Side-chain recognition between a minibinder and a general stress protein

On this general stress protein from Bacillales, the binder covered a surface where a largely nonpolar helical patch adjoins strands bearing polar and basic side chains. All structures and binding changes described here were predicted by computation, and none was observed experimentally.

Target: MNGEEYQKTRETLKNIVESADTAMLVTTTLDGHIVSRPMQLQKVEFNGDLWFLTLKDTEKYYEIKHNDVVNVVIAEKSYASITGHAEIVDDLELKKKFWNKAYEDMFNMDYTDPRVTLIKIHAESAEYWDTGSTVKSAFNFVRKVVGNEEPGKPSNSTNQTLEL

Starting binder, 78 residues: MTKAERKAAQKEVMRLSAAEVRRIVREDPERYPDTPEGRKAQAARAGEVFAKYAPRVPEDVQGALFTVLLYVLGLVDL

A model of the two together, with the target as the first chain:
């Protein structure tokens, strides 16, 4: 893949990720079984990392601590399969950044609760299927955007495999 | 809007949204089976239902409140 093609595919993947609200986080159990569950992606600029807010002492938390190889599946208007390594991040400023006041009222806890943690996925490779759709539902979310990114160009309605 | 009024509005939006989604799913179980496809359909319907009530709360909490709705409905994990 030449540099121009790489930038186009990187930009296409970035658009798919940043447009997604929910992704399947795929992990391996201690017994070696592959399992997954839907989780909300944190809305930040995609720069090769994906972020989830989660709680300690859940099955996925212990699975990741045991085996940090994960996959993230996006299946909305476009599709992506993103492979990488997970890292548990307990940085208080990052937890505060991703925390929303509404969570405090609904869960009766704040970002300082020791059960609150983050999953950072260091994306290493990705495959995507871009349908070319640009229409979103009329539902609006207010999001904070954090971080820097490196751009790439989209490619239309093709199956692409991308090394990150 | 006072802090107390905002909290009450958030709880009411959650109550109305969850109840309506659960009713819709209960009334059409073939469209919303307990499968990945059915849960995706339920999540999309939850978005439509939530959009009707969302204007009752400030825009800066709508996204987080919708995430809570999906969690309460068992459609996302935390």
């Amino acid at each position: 893949m030449n540099g121009e093609e790489y930038q186009k595919t990187r930009e296409t993947l970035k658009n798919i990720v940043e447009s997604a609200d929910t992704a399947m986080l795929v992990t391996t159990t201690l017994d070696g079984h592959i399992v997954s569950r839907p989780m909300q992606l944190q809305k930040v600029e995609f720069n090769g990392d994906l972020w989830f807010l989660t709680l300690k002492d859940t099955e996925k938390y212990y699975e990741i601590k045991h085996n940090d190889v994960v996959n993230v599946v996006i299946a909305e208007k476009s599709y992506a399969s993103i492979t990488g390594h997970a890292e548990i991040v307990d940085d208080l400023e990052l937890k505060k950044k991703f925390w929303n006041k509404a969570y405090e009222d609904m869960f009766n806890m704040d970002y300082t609760d020791p059960r609150v943690t983050l999953i950072k996925i260091h994306a290493e490779s990705a495959e995507y299927w871009d349908t070319g759709s640009t229409v979103k539902s009329a539902f609006n979310f207010v999001r904070k955007v954090v971080g820097n990114e490196e751009p790439g160009k989209p490619s239309n309605s093709t199956n692409q495999t991308l090394e990150l | 809007m006072t802090k107390a009024e905002r909290k009450a509005a958030q709880k009411e939006v959650m109550r109305l949204s969850a109840a309506e989604v659960r009713r819709i799913v209960r009334e059409d179980p073939e469209r919303y089976p307990d499968t990945p496809e059915g849960r995706k359909a339920q999540a999309a319907r939850a978005g439509e239902v939530f959009a009707k009530y969302a204007p009752r709360v400030p825009e800066d909490v709508q996204g987080a409140l919708f995430t809570v709705l999906l969690y309460v409905l068992g459609l996302v994990d935390l």

The binder's third helix lay against the target's Tyr103, Met106 and Phe107, its first helix met the target's Asp105, and its tail reached the target's Arg37, Pro38 and Lys60. Each step made a replacement in the reference, the best design so far, which was initially the starting binder.

1. V76I lengthened a tail residue that rested on the target's Pro38. Predicted binding was essentially unchanged, and the reference stayed. Isoleucine made the same contact, so its extra carbon apparently found nothing more to cover.

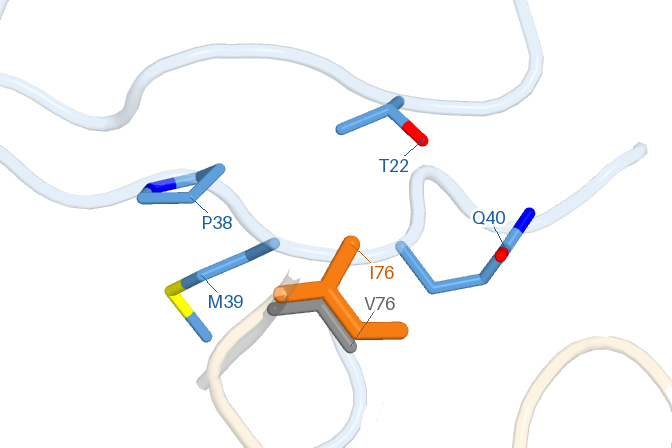
V76I near the target's Thr22, Pro38, Met39 and Gln40, with the old side chain gray, the new one orange and target residues blue. Here and below, any dashes link polar atoms that lie close in one sampled model; a bond that most other predictions lack is treated as absent in the text.

2. E59R reversed a charge in the binder's third helix, where Glu59 had no persistent contact with the target. The prediction showed neither gain nor loss, and the reference stood. Arginine also lacked a steady partner, which probably made the charge unimportant.

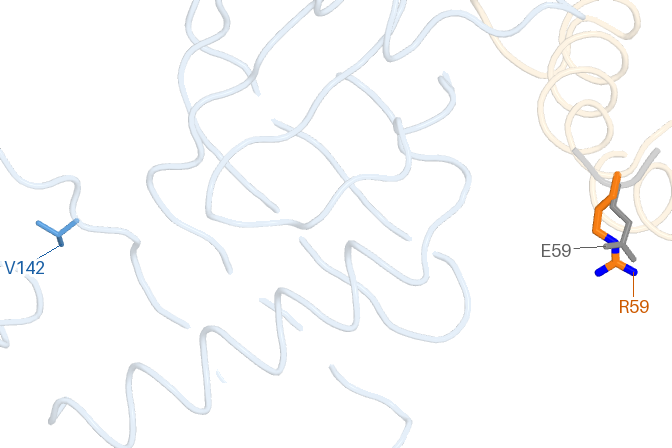
E59R, shown with the target's Val142.

3. F50L exchanged a ring for a smaller aliphatic group in the binder's second helix, where Phe50 made no steady target contact. The result was predicted to be neutral, and Phe50 was retained. Leucine likewise stayed out of the interface, although the binder's Met14 now touched the target's Met106.

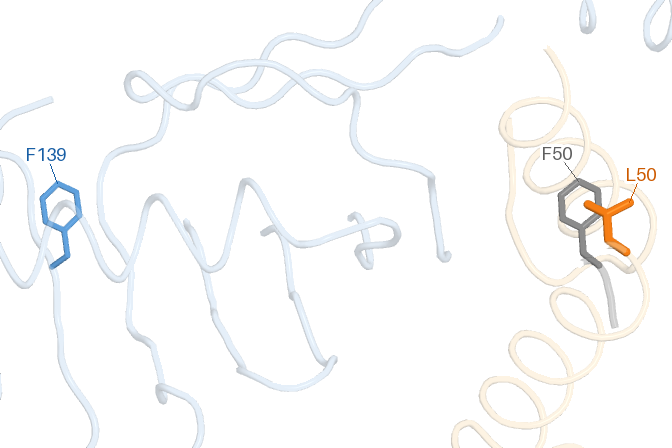
F50L, shown with the target's Phe139.

4. L78F altered the binder's last residue, which lay against the target's Leu55 and Phe107 and hydrogen-bonded through its backbone to Thr54 and Lys60. A large predicted gain made this variant the reference. Phenylalanine preserved those interactions and also packed against the target's Leu53, Thr54, Trp99 and Tyr103, while the binder's Thr67 gained contact with Tyr103. The ring probably filled a hydrophobic recess between strand and helix that leucine had only partly occupied.

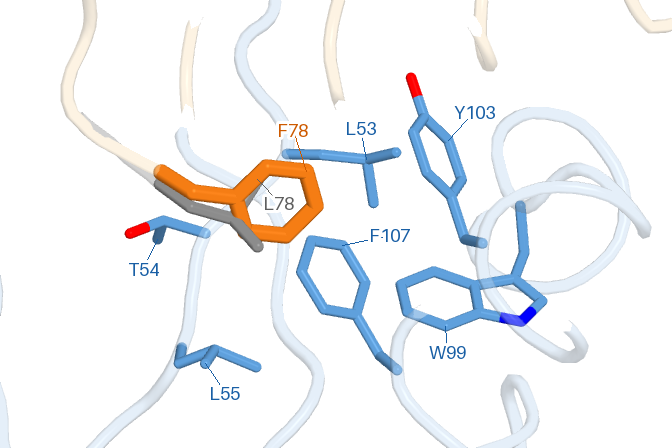
L78F among the target's Leu53, Thr54, Leu55, Trp99, Tyr103 and Phe107.

5. V61I enlarged a third-helix residue that only grazed the target's Asn100 and Ala102. Predicted binding held level, so valine stayed. Isoleucine reached the target's Lys101, and the binder's Gln10 traded its hydrogen bond with the target's Asp105 for one with the Ala102 backbone, apparently an even exchange.

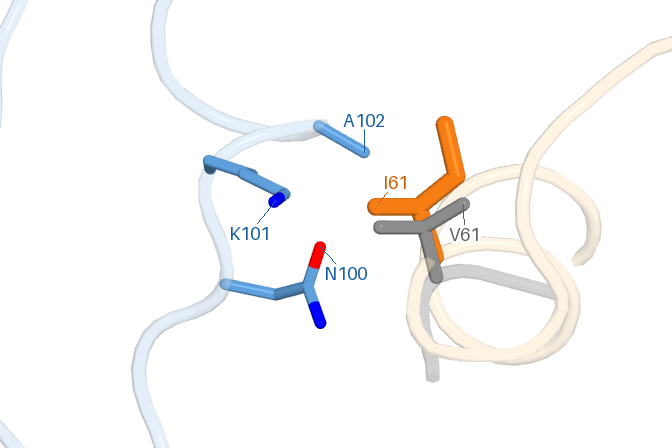
V61I beside the target's Asn100, Lys101 and Ala102.

6. V68W put tryptophan where the binder's valine nestled among the target's Tyr103, Met106 and Phe107. The predicted loss was large, and the variant was discarded. No reliable bound arrangement emerged. The site was probably already full, leaving no room for an indole however hydrophobic its surroundings.

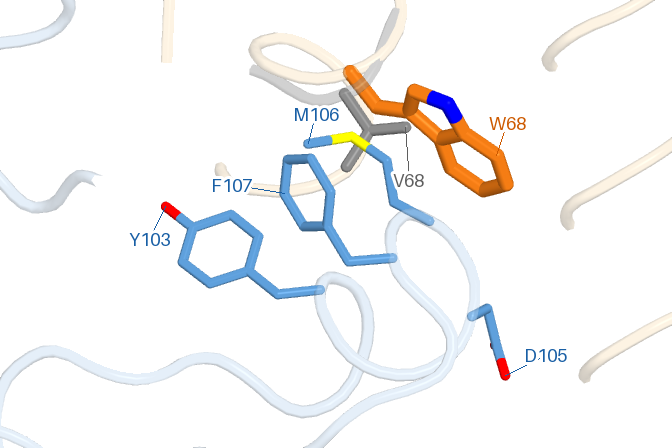
V68W with the target's Tyr103, Asp105, Met106 and Phe107.

7. T67Q lengthened a polar third-helix residue that lay against the target's Gln40 and Tyr103. It brought a predicted loss and was not kept. Glutamine hydrogen-bonded to the target backbone at Pro38 and Gln40 and touched Met39. However, the binder's Phe78 lost its packing with the target's Thr54 and Trp99, and the binder's Lys40 lost a hydrogen bond to the target's Ala75 backbone. The new bonds seemingly came at the price of a poorer overall fit.

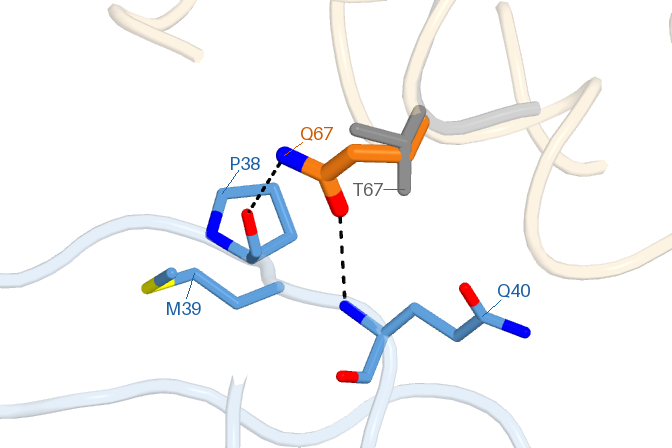
T67Q near the target's Pro38, Met39 and Gln40, with the old binder superimposed on the new pose.

8. D77N removed a negative charge from the binder's tail. Asp77 had formed a salt bridge with the target's Lys60, lain against Arg37 and shared a backbone hydrogen bond with Pro38. A large predicted loss left the reference in place. The complex could not be modelled with confidence. Since asparagine has nearly the same shape as aspartate, the charge was probably what held the tail in this basic region.

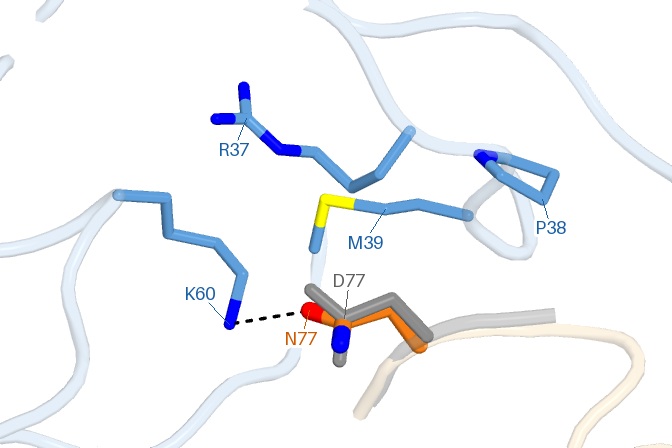
D77N with the target's Arg37, Pro38, Met39 and Lys60.

9. Y71F removed the hydroxyl from a third-helix ring that leaned on the target's Phe107. Predicted binding hardly moved, and tyrosine remained. Phenylalanine kept the contact, suggesting that the hydroxyl contributed little.

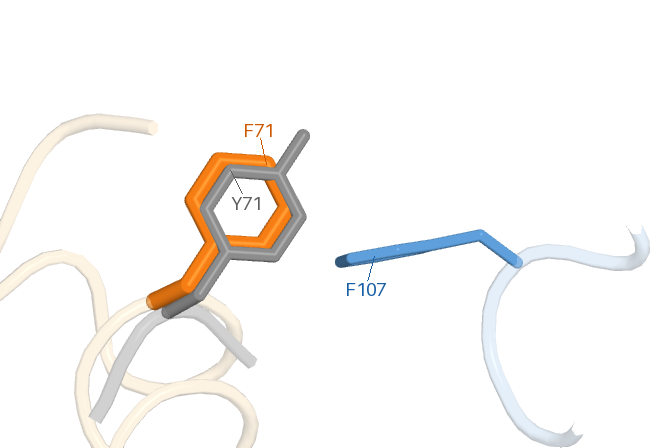
Y71F beside the target's Phe107.

10. A64G took away a third-helix methyl group that pressed on the target's Asn100 and Tyr103. The outcome was a predicted gain, and the variant became the reference, now carrying L78F+A64G. Glycine only brushed the target's Asn100, Ala102 and Tyr103. The binder's Gln10 gained packing with the target's Asp105, while Phe78 lost touch with the target's Trp99. These contacts do not clearly explain the gain, though removing the methyl may have let the helices settle together more comfortably.

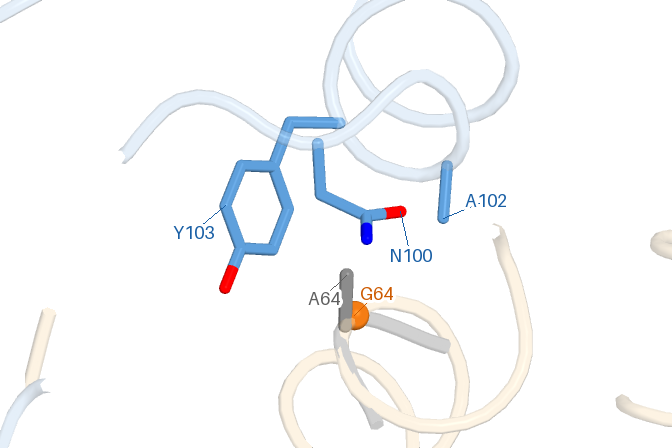
A64G facing the target's Asn100, Ala102 and Tyr103.

11. L65Y introduced an aromatic ring where the binder's leucine spanned the target's Ala102 and Met106. It was rejected after a large predicted loss. Tyrosine kept Ala102 and hydrogen-bonded to the target's Asp105, but gave up Met106. The binder's Gln10 lost its own bond to Asp105, and its Arg6 left the target's Lys101, although Thr67 gained a bond to the target's Gln40. The ring probably fitted poorly and disturbed the first helix.

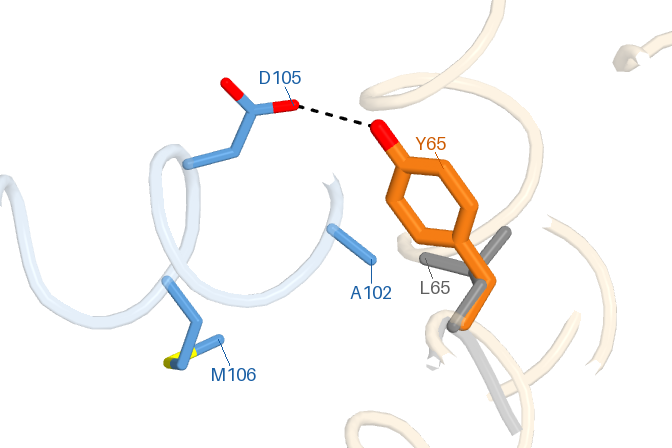
L65Y with the target's Ala102, Asp105 and Met106.

12. Y71E substituted a carboxylate for the binder's ring against the target's Phe107. A large loss was predicted, and the reference was unchanged. No dependable pose was found. Since phenylalanine had been tolerated, this position appeared to need a nonpolar face, which glutamate could not supply.

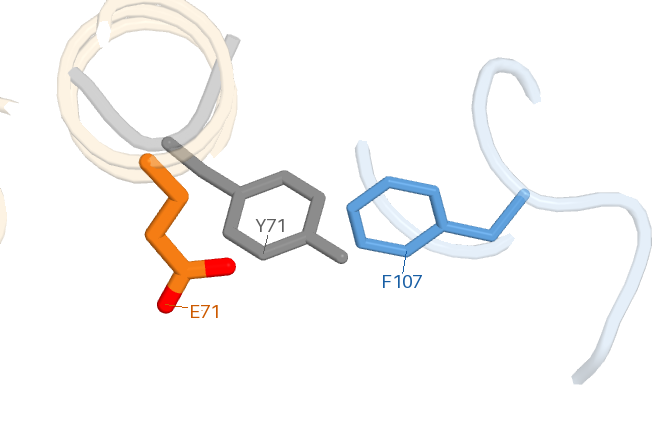
Y71E near the target's Phe107, with the variant superimposed on the earlier design's pose.

13. L65I moved the branch point of the binder side chain lying across the target's Ala102 and Met106. This produced a large predicted loss, and leucine stayed. Isoleucine scarcely reached Ala102 and missed Met106, which the binder's Val72 now touched. The binder's Arg6 also lost its salt bridge with the target's Asp105. With size and hydrophobicity conserved, shape was the likely cause.

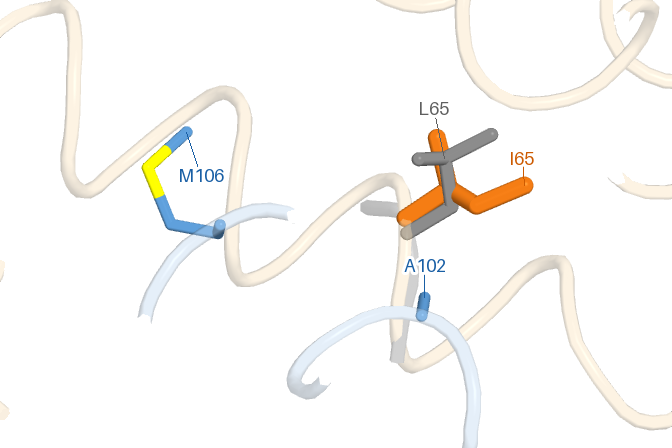
L65I beside the target's Ala102 and Met106.

14. L65R placed a long cationic side chain at the same binder position, in place of leucine's contacts with the target's Ala102 and Met106. The predicted loss was large, and the replacement was dropped. No convincing complex formed in the model. A charged group was presumably ill suited to this nonpolar spot, even with the target's Asp105 nearby.

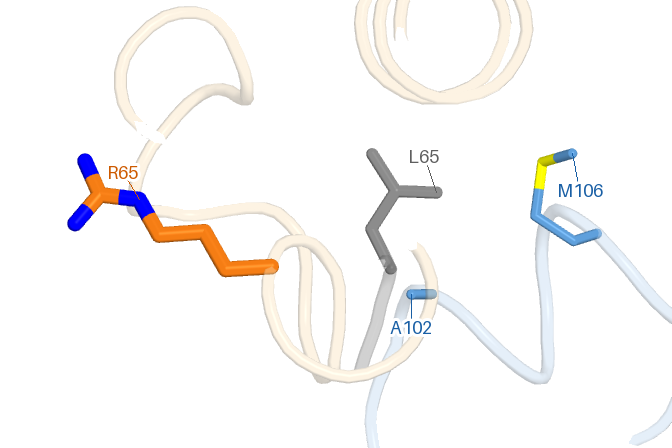
L65R near the target's Ala102 and Met106, with the variant superimposed on the earlier design's pose.

15. L65M put a flexible, unbranched chain where the binder's leucine met the target's Ala102 and Met106. A predicted loss followed, milder than the others at this position, and the reference held. Methionine retained only Ala102. The binder's Tyr71 and Val72 picked up Met106, but its Arg6 again lost the salt bridge to the target's Asp105. Flexibility may have allowed a partial fit without reproducing leucine's shape.

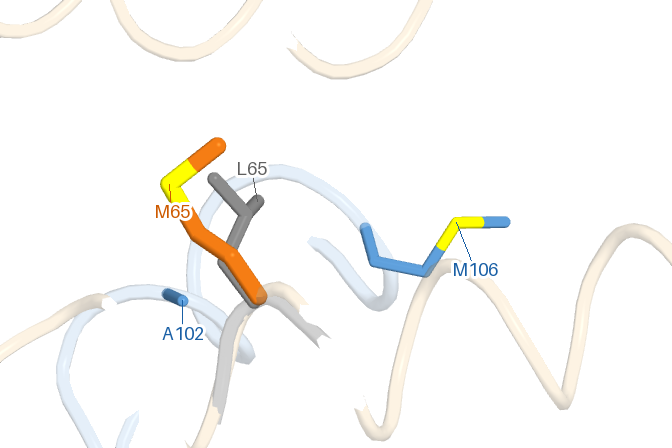
L65M beside the target's Ala102 and Met106.

16. F78M replaced the binder's terminal ring, which contacted the target's Leu53, Thr54, Leu55, Tyr103 and Phe107. The variant showed a predicted loss and was set aside. Methionine kept the backbone hydrogen bonds to the target's Thr54 and Lys60 but packed only against Phe107. Like leucine, it seemed too slender to fill the recess.

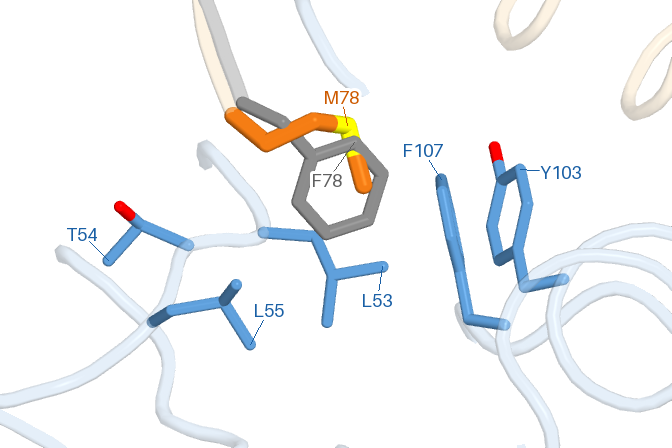
F78M among the target's Leu53, Thr54, Leu55, Tyr103 and Phe107.

17. V61A shortened a binder side chain that, in this reference, rested on the target's Lys101. The prediction was a large loss, so valine was kept. Alanine only skimmed the target's Asn100 and Ala102, and the binder's Arg6 moved away from Lys101. Given isoleucine's earlier neutrality, the position may need at least valine's bulk, although the contacts hardly account for so large an effect.

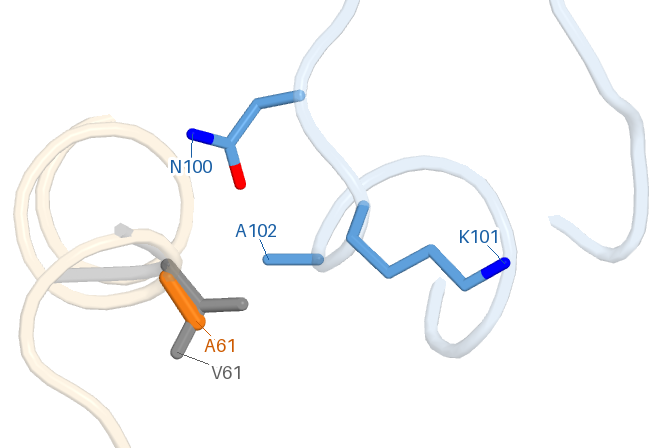
V61A beside the target's Asn100, Lys101 and Ala102.

18. Q10S shortened a first-helix residue that touched the target's Ala102 and Asp105 and hydrogen-bonded to the latter. With a predicted gain, the variant became the reference. Serine kept both the bond and the packing with Asp105. The binder's Val61 shifted from the target's Lys101 to Ala102, and its Lys40 lost the bond to the target's Ala75 backbone. A shorter side chain may have secured Asp105 with less crowding and less freedom to surrender.

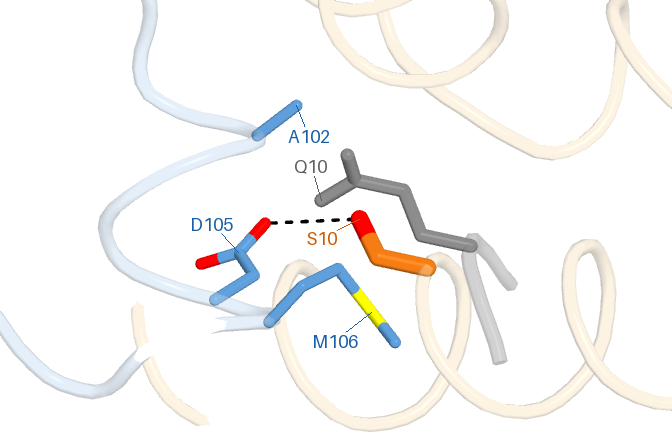
Q10S with the target's Ala102, Asp105 and Met106.

The best design was this last reference, Q10S+A64G+L78F, which had a confidently modelled interface and a large predicted gain over the starting binder.

Final binder: MTKAERKAASKEVMRLSAAEVRRIVREDPERYPDTPEGRKAQAARAGEVFAKYAPRVPEDVQGGLFTVLLYVLGLVDF

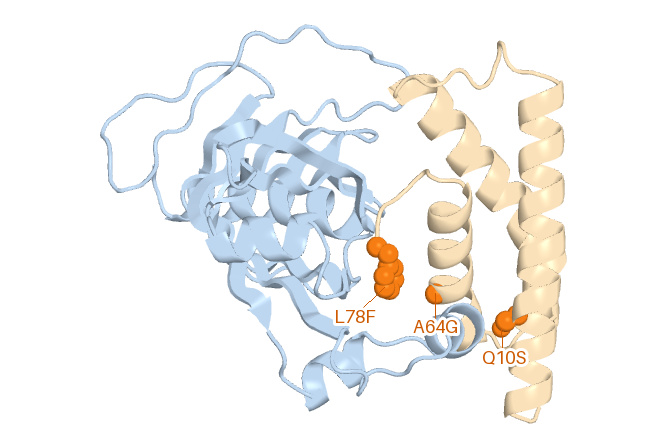
The whole final complex, with the target pale blue, the binder pale orange and the side chains that differ from the start as orange spheres.

The predictions favored a binder anchored by its tail. Binder position 78 did best with an aromatic ring among the target's Leu53, Leu55, Tyr103 and Phe107, and position 77 with a negative charge beside the target's Arg37 and Lys60. Along the binder's third helix, they favored close steric matching: valine or isoleucine at 61, glycine at 64, leucine at 65, threonine at 67, a compact valine at 68 and an aromatic ring at 71. In the first helix, serine at 10 suited the target's Asp105, which also formed a salt bridge with the binder's Arg6. The replacements tried at binder positions 50, 59 and 76 mattered little.

The predictions disfavored neutralizing position 77, putting slimmer side chains at 78 or 61, adding bulk at 67 or 68, placing charge at 65 or 71, and even conservative departures from Leu65. New hydrogen bonds did not compensate where existing packing was lost.